Side-chain replacements in a minibinder against ALG13

The target was the UDP-N-acetylglucosamine transferase subunit ALG13 from Heterotrichida.

Target sequence: MSVFVTVGTTKFEELIKAIDTDEVLEALRDQGLTKVLCQIGNGEFTPESEFFRFSPSLDEFMENADLIISHAGAGSILEALRKNKKLIVVVNQKLMDNHQLEIAKELSDRNHLIMCENPDELSSAVRKLETAEIKPLPPSNTQELMQEIVDLLN

Starting binder sequence: SDEEIEELLDEIDRAARRGDRRALIEALAELAEVVFDEGEAFFSLYILDALERIASESNNPRVRRAAEVLSDEFEEILR

The predicted pose of the binder on its target:
Amino acid sequence: MSVFVTVGTTKFEELIKAIDTDEVLEALRDQGLTKVLCQIGNGEFTPESEFFRFSPSLDEFMENADLIISHAGAGSILEALRKNKKLIVVVNQKLMDNHQLEIAKELSDRNHLIMCENPDELSSAVRKLETAEIKPLPPSNTQELMQEIVDLLN
Amino acid sequence: SDEEIEELLDEIDRAARRGDRRALIEALAELAEVVFDEGEAFFSLYILDALERIASESNNPRVRRAAEVLSDEFEEILR
């Protein structure tokens, strides 16, 4: 089984360093998650695991993964949940504005993902997968409203 | 509150019908603030999802571009 780790367009070296530790890799391996691929962006730290920096699309990487470990970007969260993937969201504590934290916390409270508030706690978050009951996002009627709004602008 | 959100959605609709992009952007920004203040921040994810789907799926290039611009601006508000 495979893990896709992504930092999107951010520089989140602490996440990439955390995934590269024996504690996290052992926690993943104990659940059969033995293949790790990291999308690391512009970070200078390079993990021992397989990695790349950028791709025009992350769609196939997310589709092929059994677990996604992601920064707290709304776009990344949305893409993973749209694909019904198991998702751990790791908060970057160096960011001052945490609207993304509020989104991640609310989704975690509803069992749609596991929130990891600190990269240092990533192994514990991975172990929570053993007992987690992850629920898919319910469908939403917002699509029709936003379609009408966009159509009206032109 | 739910009432405040409904009023903002009504203002968004009215601003869009007038073609008032400044009023629309301001109402979207205020909606994001109200949603975060009331602990319903995941609602913003549904709005973003809708805009991204319109930007990728619409058959009308002008609609796609409008949705793409709004999606980018709304995602910035969520940051």

Every structure and binding effect described here came from computation, and none from measurement.

The first mutant, F42A with D49E, ranked better than the starting design. The binder's F42 had lain against the target's L107 and R110, and alanine gave up those contacts. At position 49, glutamate kept aspartate's salt bridge to the target's R82 and its contact with L78, while also packing against R82. The extra reach may have helped, although the two replacements were not separated. This mutant became the running best.

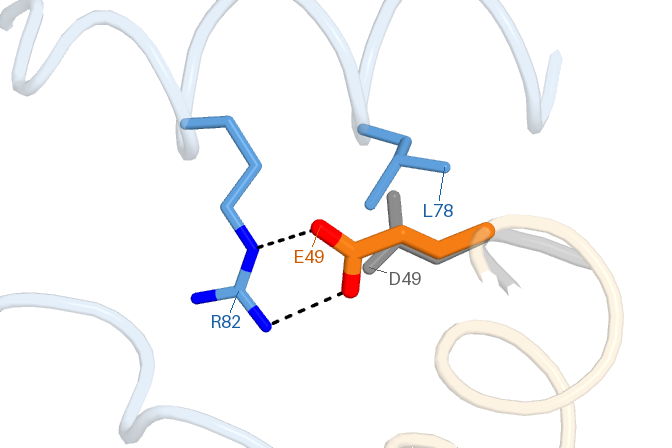
D49E beside the target's L78 and R82, with the old side chain in gray, the new one in orange and target residues in blue. In every panel, a dashed line is a polar contact in that particular model; the text follows the consensus of the predictions, so the two can differ.

L24I with F36L came out far behind in the prediction. The binder's L24 had rested on the target's I149 and L153, and F36 on E102. Both replacements stayed hydrophobic, yet the mutant could not be placed reliably on the target, so no new contacts were available to explain the loss.

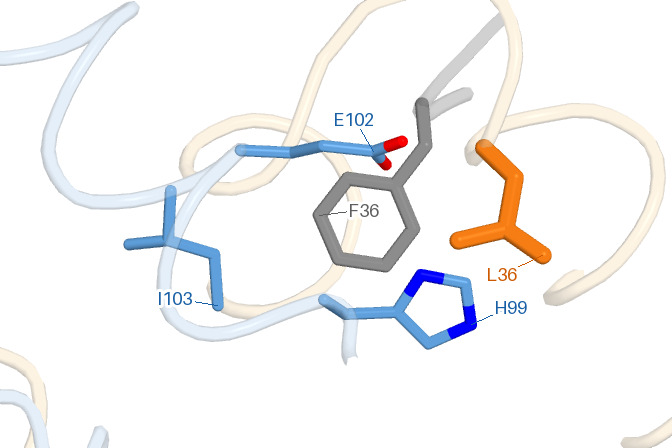
F36L near the target's H99, E102 and I103, overlaid on the earlier design's pose.

Y46Q with I77M ranked far worse than the running best. The tyrosine had lain along the target's L137, S140 and T142 and hydrogen-bonded to the backbone of P138, whereas the isoleucine only grazed H99. The mutant's binding mode was uncertain, and neither replacement could be singled out.

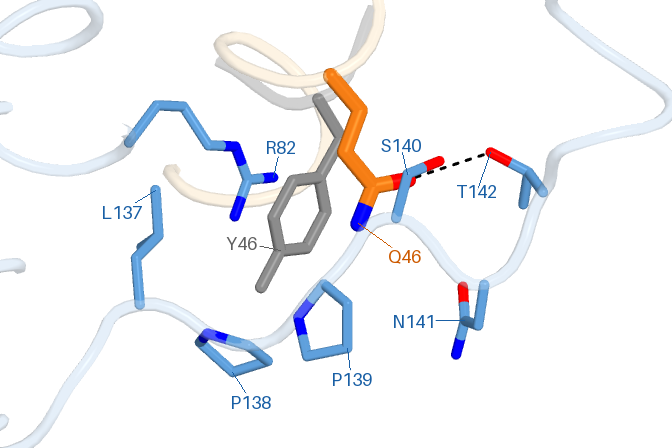
Y46Q with the target's R82 and the stretch from L137 to T142.

The combination of E40I, R53M and I77Q was computed to be strongly unfavorable. It removed the groups behind two polar links, from the binder's E40 to the target's R110 and from R53 to the target's Q143. Those losses may have mattered, but no dependable complex emerged.

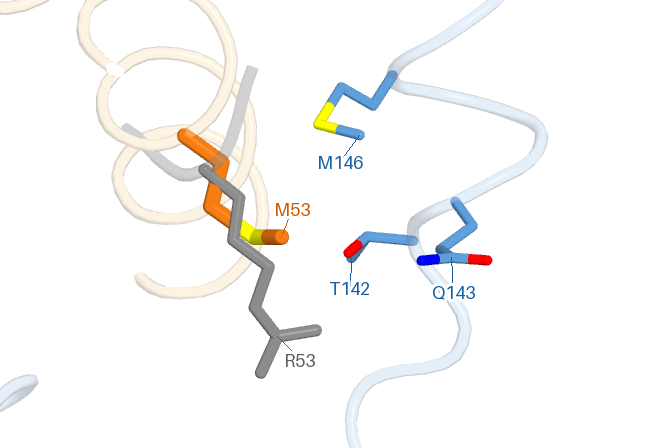
R53M near the target's T142, Q143 and M146.

D13R with R79N was expected to enhance affinity. The binder's D13 had scarcely reached the target's L152. Arginine packed against both L152 and E148 and formed a salt bridge with the latter, a natural role for a long, positive side chain. At the binder's tail, asparagine turned a glancing contact into hydrogen bonds with the target's Q100 and the backbone of A74. Either could have contributed, and both joined the running best.

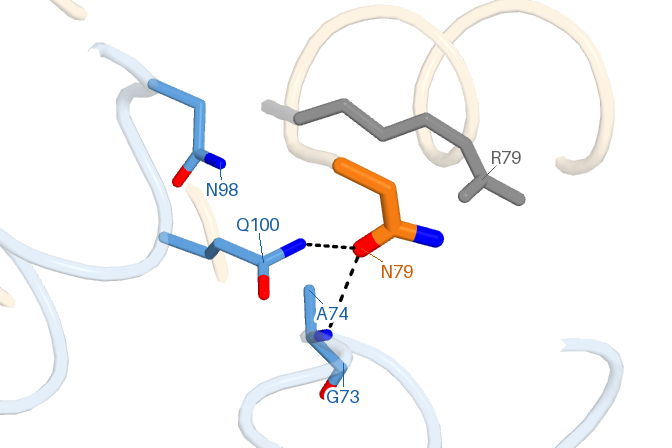
R79N among the target's G73, A74, N98 and Q100.

G39R with I54E ranked far worse. The glycine's backbone had hydrogen-bonded to the target's R110, but arginine merely brushed that area. The binder's I54 had covered the target's M146, Q147 and V150, and glutamate held only V150. A charged group was probably a poor match for this largely nonpolar patch.

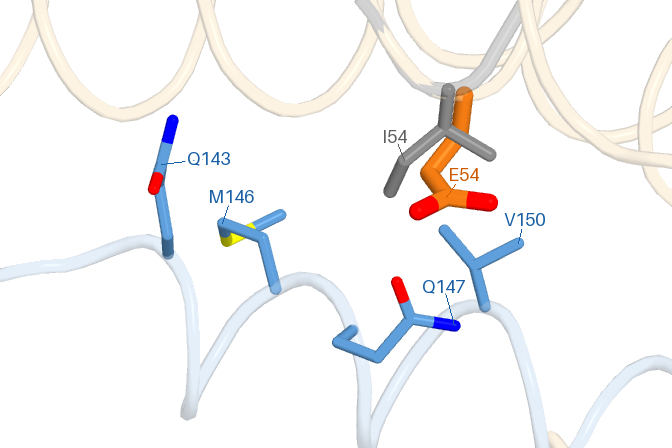
I54E facing the target's Q143, M146, Q147 and V150.

I47V with R53Y was expected to reduce affinity sharply. The binder's I47 had leaned on the target's M146, and R53 on Q143. The replacements shortened one side chain and made the other aromatic, but without a trustworthy model of the complex their effects on packing remained unknown.

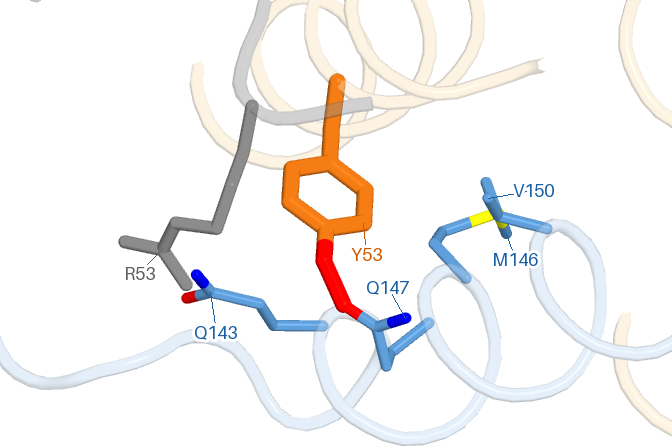
R53Y near the target's Q143, M146, Q147 and V150.

L45A with L51M fell far behind in the prediction. The binder's L45 had reached the target's A74 and I103, and L51 had touched M146. No convincing bound arrangement was found. Alanine may have left a hollow, though the methionine could also have been responsible.

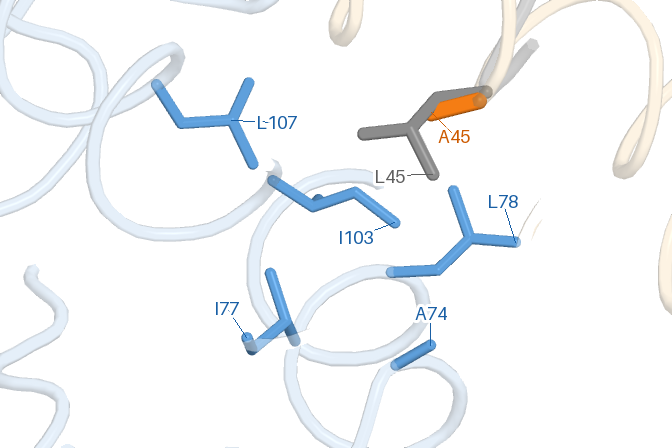
L45A beside the target's A74, I77, L78, I103 and L107.

The next mutant brought together L24I, I54E and I77M, and ranked far worse. Its position on the target was unresolved. It altered two side chains that had rested on the target's helix running from M146 to L153, and each of its replacements had already appeared in a losing combination.

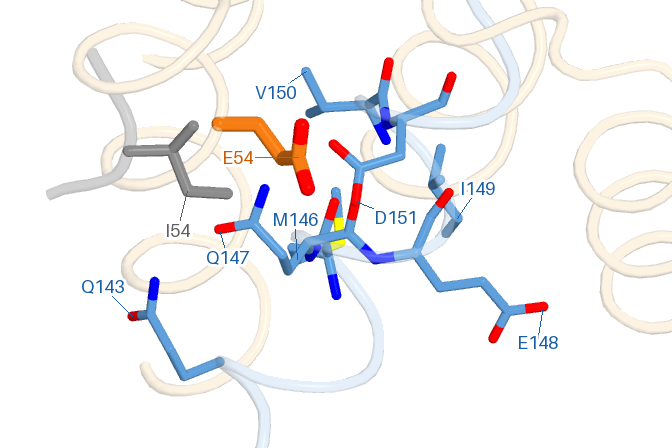
I54E near the target's Q143 and M146 through D151, superimposed on the earlier design's pose.

R13L with F36P was computed to be highly unfavorable. Leucine could not keep the arginine's salt bridge to the target's E148, and proline, which lacks a backbone amide hydrogen, may have disturbed the binder's second helix. Both explanations were inferences, since the prediction settled on no clear complex.

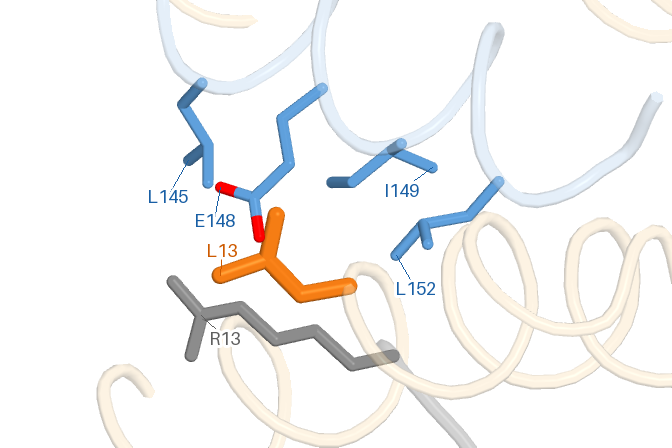
R13L near the target's L145, E148, I149 and L152, placed on the earlier design's pose.

Y46F, L48I and V63F together ranked far worse. Phenylalanine at 46 lacked the hydroxyl available for bonding to the target's P138 backbone. The binder's L48 had packed against the target's A74 and L78, while V63 had only skimmed the area around V150 and D151. With the docking in doubt, the cause stayed open.

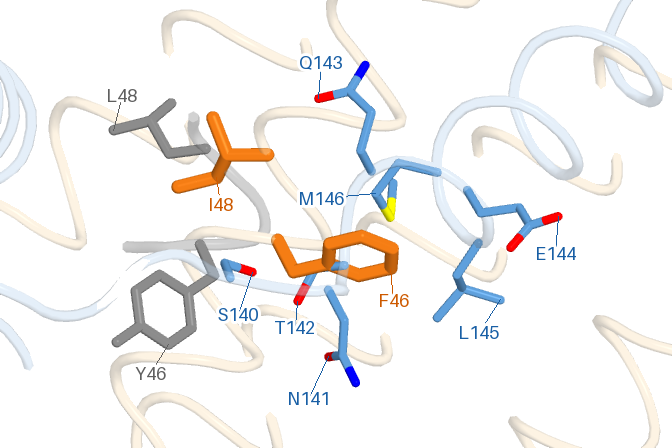
Y46F and L48I with the target's S140 through M146, overlaid on the earlier design's pose.

F36L, Y46Q and V63K together came out far ahead in the prediction. Leucine at 36 traded contact with the target's E102 for H99 and I103. Glutamine at 46 kept the hydrogen bond to the target's P138 backbone and added one to S140, while its own backbone bonded to T142. Lysine at 63 reached beyond the old valine, lying against the target's V150 and forming a salt bridge with D151. The binder's E49 lost its salt bridge to the target's R82, but E40 gained one to R110.

All three replacements entered the running best. F36L and Y46Q had each belonged to a mutant that ranked far worse, so a losing combination had said little about its individual members. V63K was the only newcomer, but it was never tested alone.

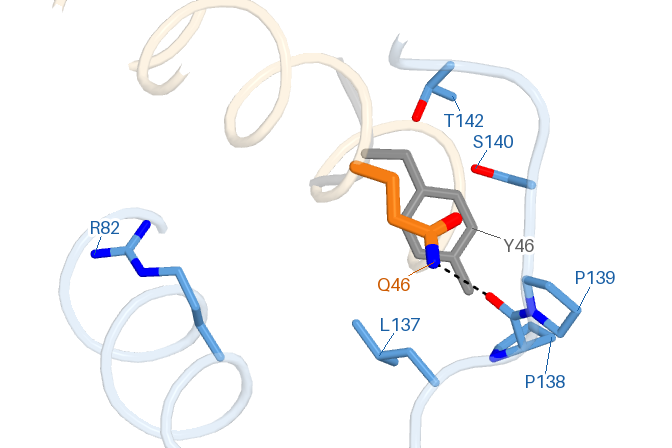
Y46Q with the target's R82, L137 through S140, and T142.

A41E with Q46H ranked worse than the new running best. The binder's A41 had nestled against the target's I103 and L107, whereas glutamate put a negative charge near E102 and E106, where repulsion was plausible. Histidine kept the bond to the target's P138 backbone but lost the one to S140. The binder's L36 also left the target's H99 and I103.

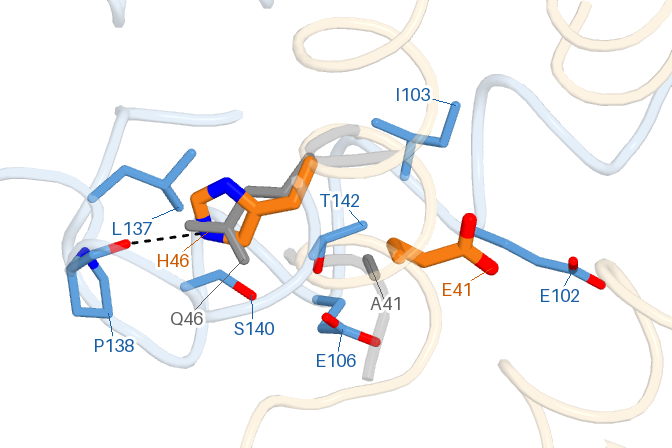
Q46H and A41E with the target's E102, I103, E106, L137, P138, S140 and T142.

E33N, Q46H and N79L were computed to be unfavorable together. Asparagine at 33 lost glutamate's hydrogen bond to the target's H99. Leucine at 79 gave up the bond to the target's A74, although its backbone found H99. Histidine again made no hydrogen bond to the target's S140, suggesting that glutamine suited this loop better.

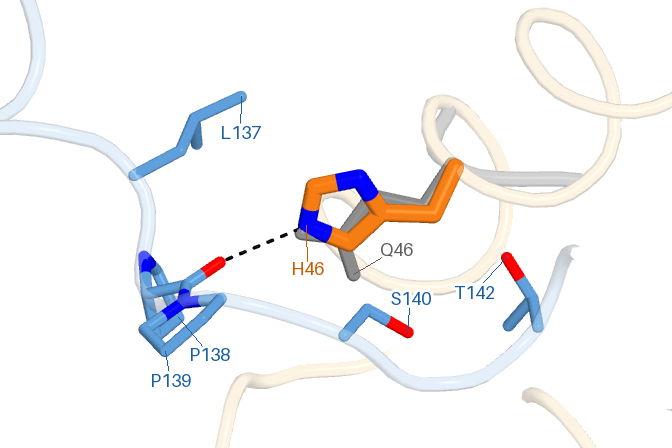
Q46H alongside the target's L137 through S140 and T142.

I47V, A50S and I54E together were expected to reduce affinity greatly. Valine still touched the target's T142 and M146, and serine added hydrogen bonds to S140, T142 and Q143. Glutamate also bonded to Q143, but abandoned M146 and V150. The new polar links apparently could not make up for the lost hydrophobic cover, a reading consistent with every mutant containing I54E.

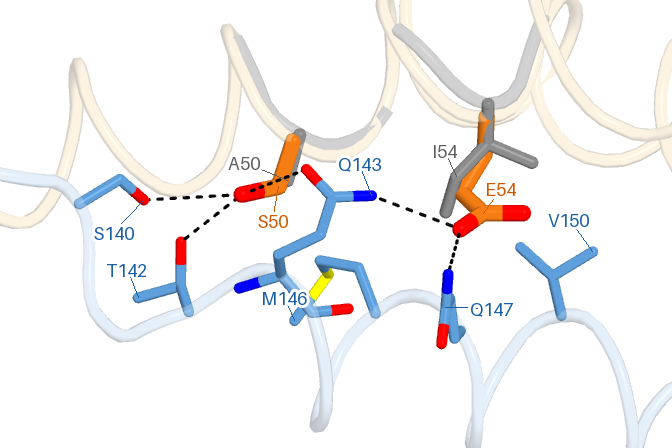
A50S and I54E with the target's S140, T142, Q143, M146, Q147 and V150.

F43V, L45F and L70F together ranked far worse. Valine at 43 lost contact with the target's T142. The new rings actually touched more, with F45 adding the target's I77 and I103 and F70 meeting L153. However, the binder's E40 lost its salt bridge to the target's R110, and A42 left P138. The added bulk may have shifted the fit.

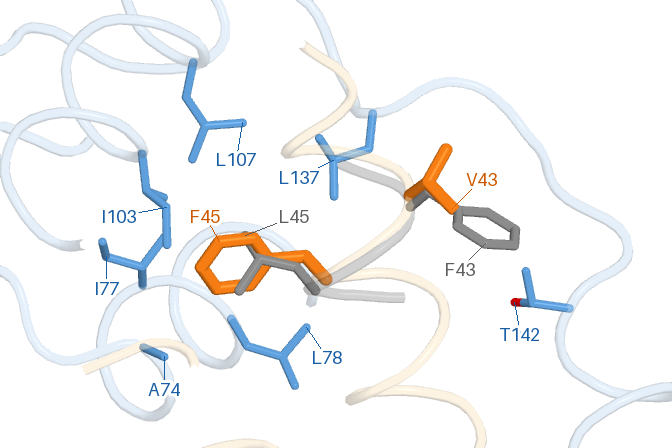
L45F and F43V with the target's A74, I77, L78, I103, L107, L137 and T142.

L9Y with I47V came out behind in the prediction. Both kept their partners, the target's L145 for position 9 and T142 and M146 for position 47, so the local contacts did not explain the decline. Farther away, the binder's L36 stopped packing against the target's I103, and E49 against R82.

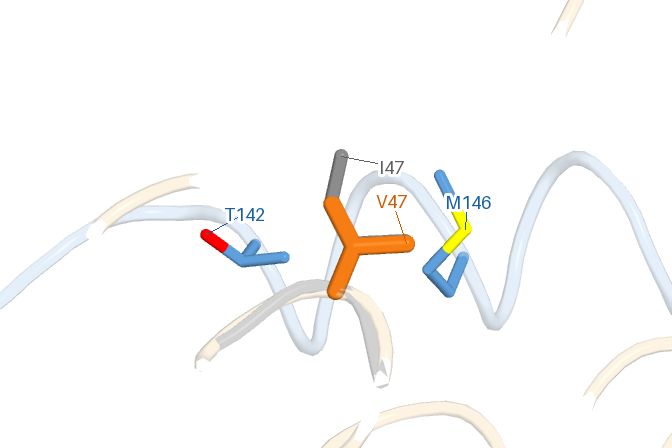
I47V against the target's T142 and M146.

L9E with L78T was computed to be very unfavorable. The binder's L9 had rested on the target's L145, and the binder's L78 on the target's A74 and I103. Making both more polar probably suited these greasy surfaces poorly, though the mutant yielded no credible bound structure.

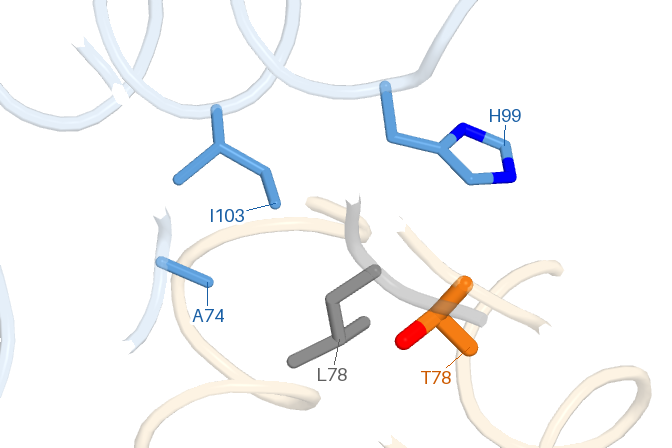
The binder's L78T near the target's A74, H99 and I103, superimposed on the earlier design's pose.

The best design overall therefore carried D13R, F36L, F42A, Y46Q, D49E, V63K and R79N. It ranked far better than the start, and its interface was predicted with confidence.

Final binder sequence: SDEEIEELLDEIRRAARRGDRRALIEALAELAEVVLDEGEAAFSLQILEALERIASESNNPRKRRAAEVLSDEFEEILN

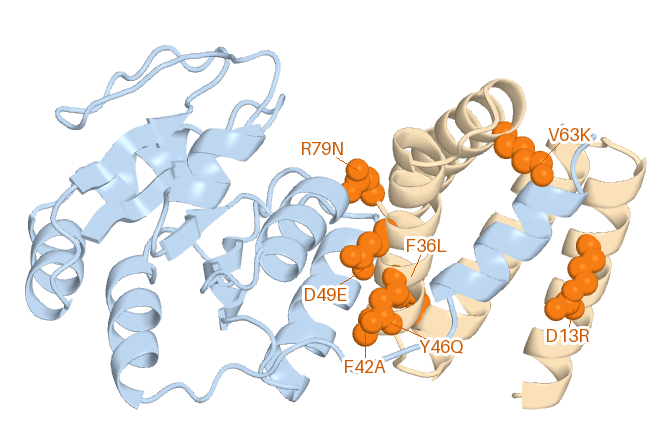
The final complex, with the target in pale blue, the binder in pale orange and side chains that differ from the start as orange spheres.

Since replacements always came in groups, the lessons for single positions remained inferences. The predictions favored hydrophobic cover over two parts of the target. Along its helix from T142 to L153, the binder supplied L9, I12, L24, F43, I47, A50, L51 and I54. Against the target's A74, L78, I103 and L107, it supplied L36, A41, L45, L48 and its own L78.

Around those patches, the predictions favored matched polar partners: arginine at binder position 13 for the target's E148, lysine at 63 for D151, glutamine at 46 for the P138 backbone and S140, and asparagine at 79 for the A74 backbone. The binder's glutamates at 33, 40 and 52 paired with the target's H99, R110 and R82, respectively.

The predictions went against mutants that put a charge at binder position 54, an acid at 41 beside the target's E102 and E106, histidine at 46 or valine at 47, and against those that shrank or enlarged L45. Overall, they favored keeping the hydrophobic side chains on the binder's third helix intact from position 43 onward and adding complementary charges and hydrogen bonds around them.